Student: An arginine on a target helix meets two aspartates, an asparagine and two phenylalanines from our 90-residue minibinder. The target is an EAL domain-containing protein.

Target sequence: MQSIKDFYRELAEGHLMLAFQPVVWLPDSSRVLYHEGLLRHVDAQGGDVYPLALLEKHQVMRELDRSVVLCVIDSLQRDERLRLGCNISAQSAIIDSFWYPIVQQLRDFPGVAARLVIEITESATPPSIEAASEFVLCLRELGCRVAIDDFGAGLGTLEFIRQTRPDIVKIDKGYIQRARSELNSAQTLSHLVQLCKTLAPCVIIEGVETATDQGLAMACGGEWGQGYLFGRPQVDRLGRRCRLAQRVPQLCTPDQA

Starting binder: SMFDIVDKNPKINKIFDNLIQLKSIEREYQLDALLGLVKLINSLKNGKPDKKVVKEFIKVMEKIEKEFGNESPKIKKTIKEIIKILKELL

Predicted starting complex, target first:
Amino acid sequence: MQSIKDFYRELAEGHLMLAFQPVVWLPDSSRVLYHEGLLRHVDAQGGDVYPLALLEKHQVMRELDRSVVLCVIDSLQRDERLRLGCNISAQSAIIDSFWYPIVQQLRDFPGVAARLVIEITESATPPSIEAASEFVLCLRELGCRVAIDDFGAGLGTLEFIRQTRPDIVKIDKGYIQRARSELNSAQTLSHLVQLCKTLAPCVIIEGVETATDQGLAMACGGEWGQGYLFGRPQVDRLGRRCRLAQRVPQLCTPDQA
Amino acid sequence: SMFDIVDKNPKINKIFDNLIQLKSIEREYQLDALLGLVKLINSLKNGKPDKKVVKEFIKVMEKIEKEFGNESPKIKKTIKEIIKILKELL
């Protein structure tokens, strides 16, 4: 059993960082929409996913999510060419005093907000759809784009999508994985892509690992993709390692103006 | 998005509200139902859907009722309400 003390120690020691993976235009993968930040331990080198389920049970998930968002904001401040995304749990999606410093930073720095994508997973029911909707609308009003991650055609998520009107819907990698190996599963992926295009202006197919996957995703109507074909998550992708911090850093203008 | 049309059409809104109550059925059938709704919305001309599309959607809902309706009176009632509204669109 991992303890809450282990989490706080790892964070304080700078052992948690982000690996970045590109989201690309399927017809021409040189065209990048943004890079997704994915949590890694410093020893994992981007390979192993950090185990989040235990953190969700111990009420530390909100602090982790805040640290991830702050790390991405810092990276955006350092390089105006970057467009970056990061993940938060739907259970963290409540505007309160915990998020106020981040909201203020994004309000003060709209150029940073405009290059930030917040991905919210549909895997857990939010504690309050109204609070989560207010959270999403607040971020979009600040200029951020919002993605719904891991969409699997759940009718339970549709009211949330109706109220929040996300910019992006991401289709879980299981759909392209099944389409590789099952005769009728390509039809299911095609139907899901058609559906997602009615829900949001941008649809991303996850799990594109081969040129065959790329062709299959495009044949199913996919326009944006993410997966190992276009790059694995890499801790050095931005030219520096992006370590999580416990504190809200104050954004600043460059020293040389 | 399709929600602008759902919000402005009372019968389609009521179909939508009933569909989201079917979240407990198998995911493949949830996709079939939602695709039926999308096809219905896409067929609208002057607020009226194509009758062939309406009939196809009714068949989709009848298939779901056959598969899940005997397991839950709530699911059966919800599906019957959707079919009732669809028949009013014919």

Tutor: That is R162. All structures and changes in binding here come from computation, not measurement. Every swap is in the binder, and the contact partners belong to the target.

Student: The first design has F16S, K23R and L35Y. F16 rests against L158 and R162, K23 against L155 and G156, and L35 against H191.

Tutor: It ranks far worse, with no reliable placement, so the start remains the baseline. Losing the F16 ring may remove useful packing, but the swaps cannot be separated.

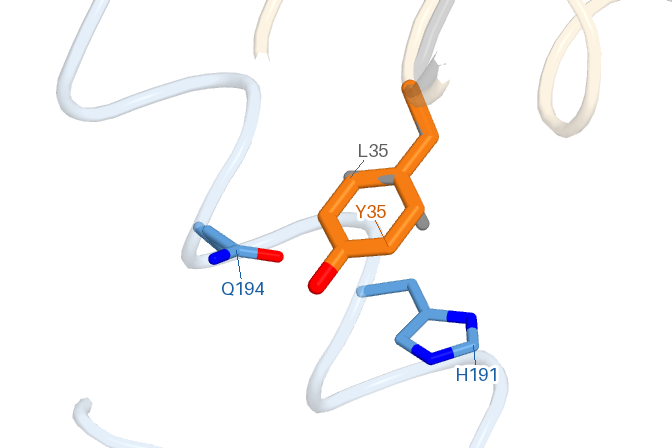
L35Y overlaid near target H191 and Q194, with the old side chain gray, the new orange and target residues blue. Throughout, dashed lines are the polar contacts of just the one model drawn; the text follows the consensus of the predictions, so the two can differ.

Student: What about F3Y, V38A and N42T? F3, in the opening loop, touches I161, R162, R165 and L199. On helix 2, V38 touches T198 and N42 has no steady partner.

Tutor: The predicted effect is strongly positive, making this the baseline. The binder shifts: Y3 hydrogen-bonds to the T198 and L199 backbones, A38 nestles against H191 and L195, and T42 hydrogen-bonds to H191. Binder K23 gains a salt bridge to E159, while D4 loses one to R165. Small alanine may let the helix sit closer.

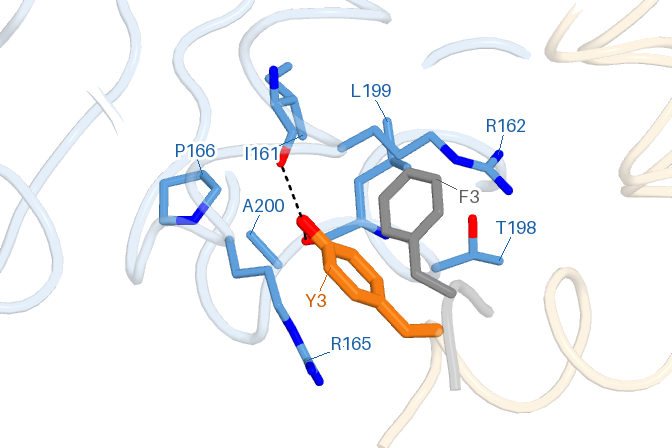
F3Y beside target R162, R165, T198 and L199.

Student: Now take D17E, L34F and L35F. D17, on helix 1, forms a salt bridge with R162. L34 touches G152, L158 and L192, and L35 touches T188.

Tutor: This is computed to be very unfavorable, with no dependable pose, and the baseline is unchanged. The rings may be too bulky for that face of helix 2.

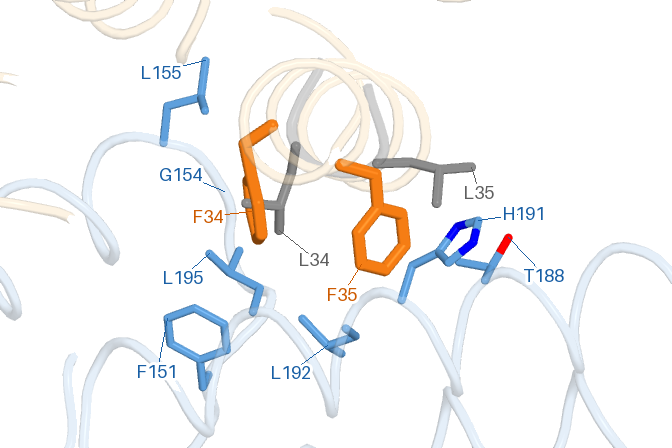
L34F and L35F near target F151, T188 and L192.

Student: Next come M2N, D4G and I5F in the opening loop. M2 lies against K197 and T198, D4 has no lasting contact, and I5 grazes T198.

Tutor: The modelled interaction gets much stronger, and all three stay. N2 makes little contact, F5 leans on T198, and the Y3 and G4 backbones hydrogen-bond to those of K197 and T198. Glycine's flexibility may permit that pairing.

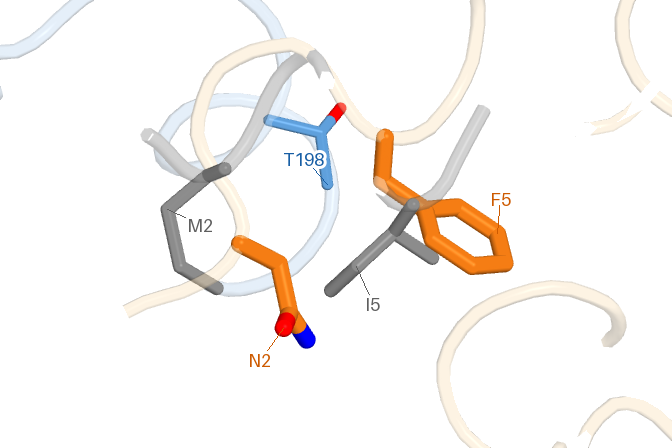
M2N and I5F overlaid beside target T198.

Student: And I12V with K45L? Neither I12, on helix 1, nor K45, on helix 2, steadily touches the target.

Tutor: This ranks better and becomes the baseline. V12 still lacks a partner and L45 only brushes Q194 and T198, so the contacts leave the gain unexplained.

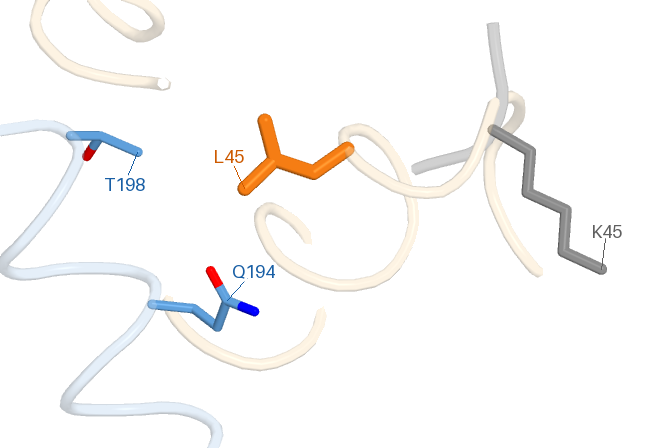
K45L overlaid near target Q194 and T198.

Student: What of L22I and L31V? L22 grazes L155, and L31 sits against A153.

Tutor: They are predicted to be neutral and are not kept. I22 meets L155 more fully while V31 only skims A153 and its neighbors, perhaps an even trade.

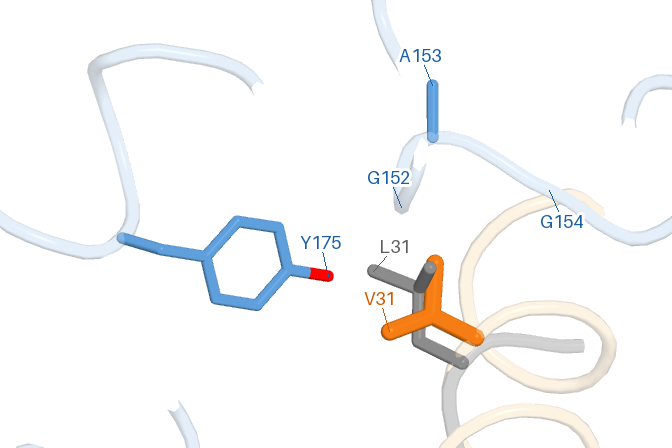
L31V near target G152, A153, G154 and Y175.

Student: Then N2K, D7E and L35N? N2 brushes Q194, K197 and T198, loop residue D7 bridges to R162 and R165, and L35 touches T188.

Tutor: The ranking hardly moves, so the baseline stands. K2 contacts K197 despite their like charges, E7 keeps only the R162 bridge, and N35 scarcely reaches T188. New packing, including binder I41 on L195, may compensate.

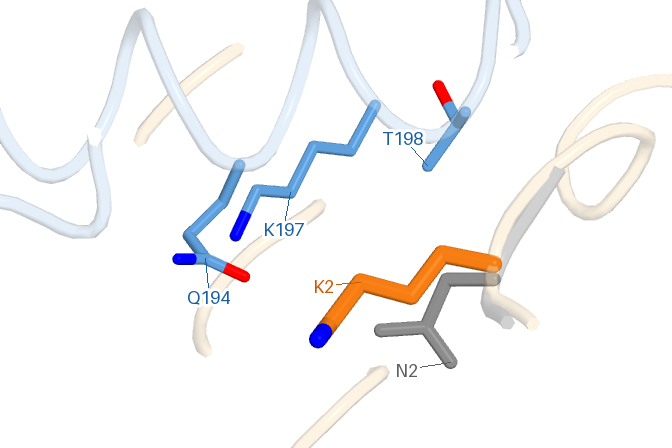
N2K near target Q194, K197 and T198.

Student: Suppose N2Q, D7L and L22D, again replacing the asparagine near K197, the aspartate between the arginines and the leucine near L155.

Tutor: The predicted effect is strongly negative, and the binder finds no convincing position. Leucine cannot form the salt bridge that glutamate preserved, and a charge at position 22 may also disturb helix 1.

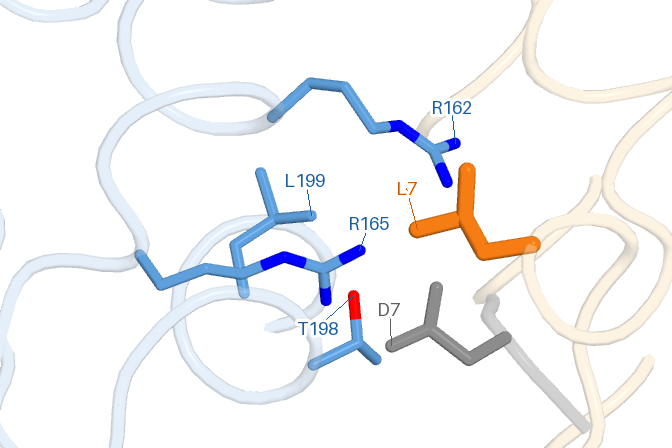
D7L overlaid near target R162 and R165.

Student: How about Q30Y, L37M and A38Q on helix 2? Q30 hydrogen-bonds to the L155 backbone, L37 touches L195, and A38 touches H191 and L195.

Tutor: That design ranks far worse, without a trustworthy pose. Glutamine may crowd position 38, and tyrosine may not reproduce the Q30 bond.

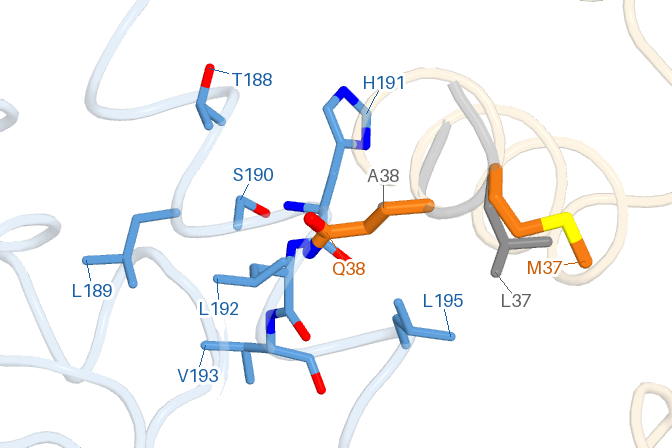
A38Q and L37M overlaid near target H191, L192 and L195.

Student: And N13A, K23S and A38V? N13 hydrogen-bonds to R162, K23 pairs with E159, and A38 sits as before.

Tutor: The modelled interaction gets much weaker. Both polar links disappear. V38 reaches L192, but binder L34 loses L192 and L37 loses L195, suggesting that valine props the helix away.

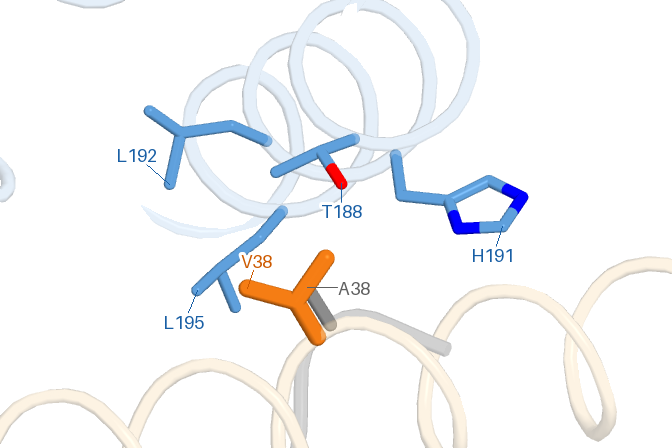
A38V near target H191, L192 and L195.

Student: What about K23R with Q30M? Besides their polar links, K23 lies along L155 and G156, and Q30 along G154 and L155.

Tutor: The pair is predicted to be deleterious. R23 keeps the E159 bridge but loses L155, while M30 touches L155 without bonding to its backbone. Either loss could matter.

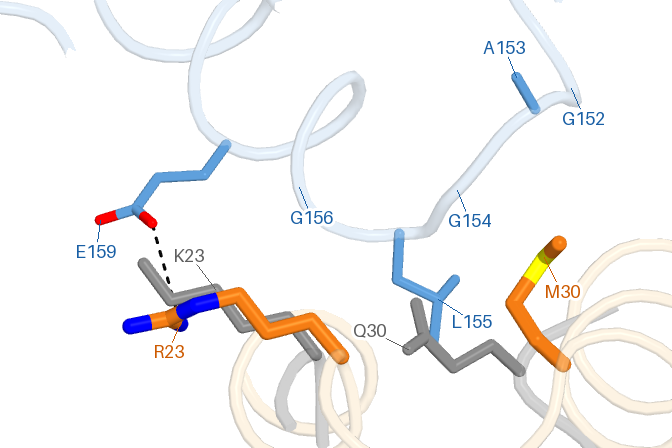
K23R and Q30M near target L155, G156 and E159.

Student: Consider Y3F, L19Q and Q30I. Y3 rests on L199, A200 and P201, L19 grazes L155, and Q30 bonds to the L155 backbone.

Tutor: This is computed to be highly unfavorable, with no clear docking position. Isoleucine lacks the Q30 amide, and polar Q19 may unsettle the binder's own packing.

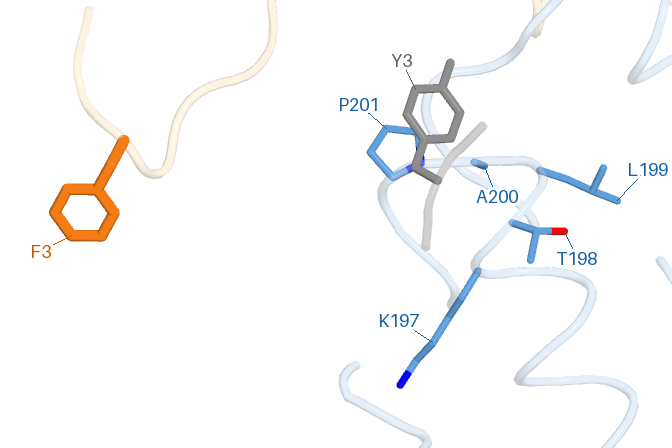
Y3F overlaid near target L199, A200 and P201.

Student: What if Y3F, A38V and T42N restore the starting residues? Y3 and A38 sit as described, and T42 hydrogen-bonds to H191.

Tutor: It ranks far worse. F3 keeps tyrosine's contacts and N42 bonds to the H191 backbone, but binder L34 and L37 again lose L192 and L195. That repetition points to V38, though no design isolates it.

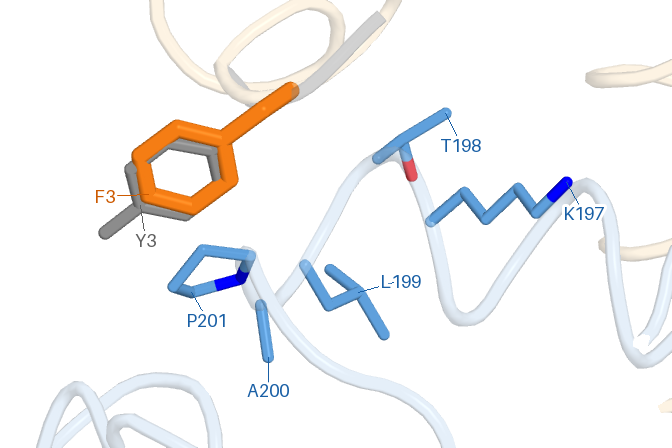
Y3F beside target K197, L199, A200 and P201.

Student: And L31M, A33R and I41V? L31 touches A153, A33 skims L155, and I41 skims L195 and T198.

Tutor: The predicted effect is sharply negative, leaving no credible pose. Arginine may suit the nonpolar L155 surroundings poorly, but the cause is uncertain.

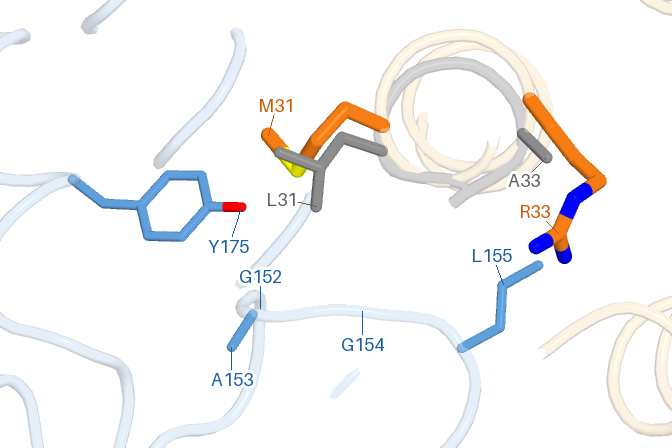
L31M and A33R overlaid near target A153, L155 and Y175.

Student: Which design comes out best?

Tutor: The one carrying M2N, F3Y, D4G, I5F, I12V, V38A, N42T and K45L. It ranks far better than the start, with a confidently predicted interface.

Final binder: SNYGFVDKNPKVNKIFDNLIQLKSIEREYQLDALLGLAKLITSLLNGKPDKKVVKEFIKVMEKIEKEFGNESPKIKKTIKEIIKILKELL

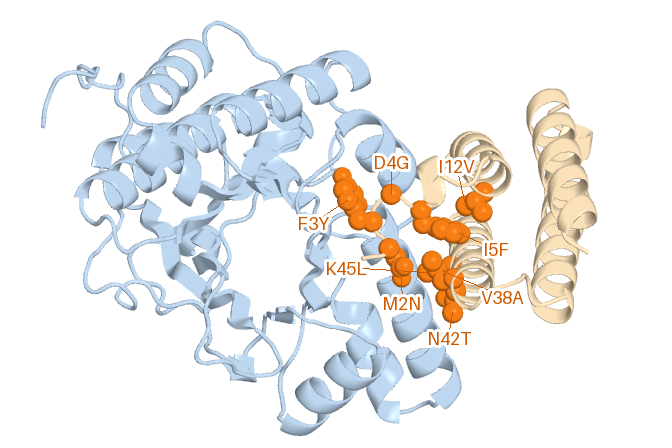
The final complex, target pale blue and binder pale orange, with side chains that differ from the start as orange spheres.

Student: So what does this target want?

Tutor: The predictions favor acidic binder residues at 7 and 17, plus N13, around target R162, with K23 facing E159 and the Q30 amide reaching the L155 backbone. Nonpolar F16, I20, L34 and L37 cover the target's leucines. Y3 and G4 pair with the K197 and T198 backbones, while small A38 and hydrogen-bonding T42 meet H191. Since the swaps come in groups, the cautions are inferences: avoid enlarging 38, putting rings at 34 and 35, shrinking F16, or removing the polar links at 7, 13, 23 and 30.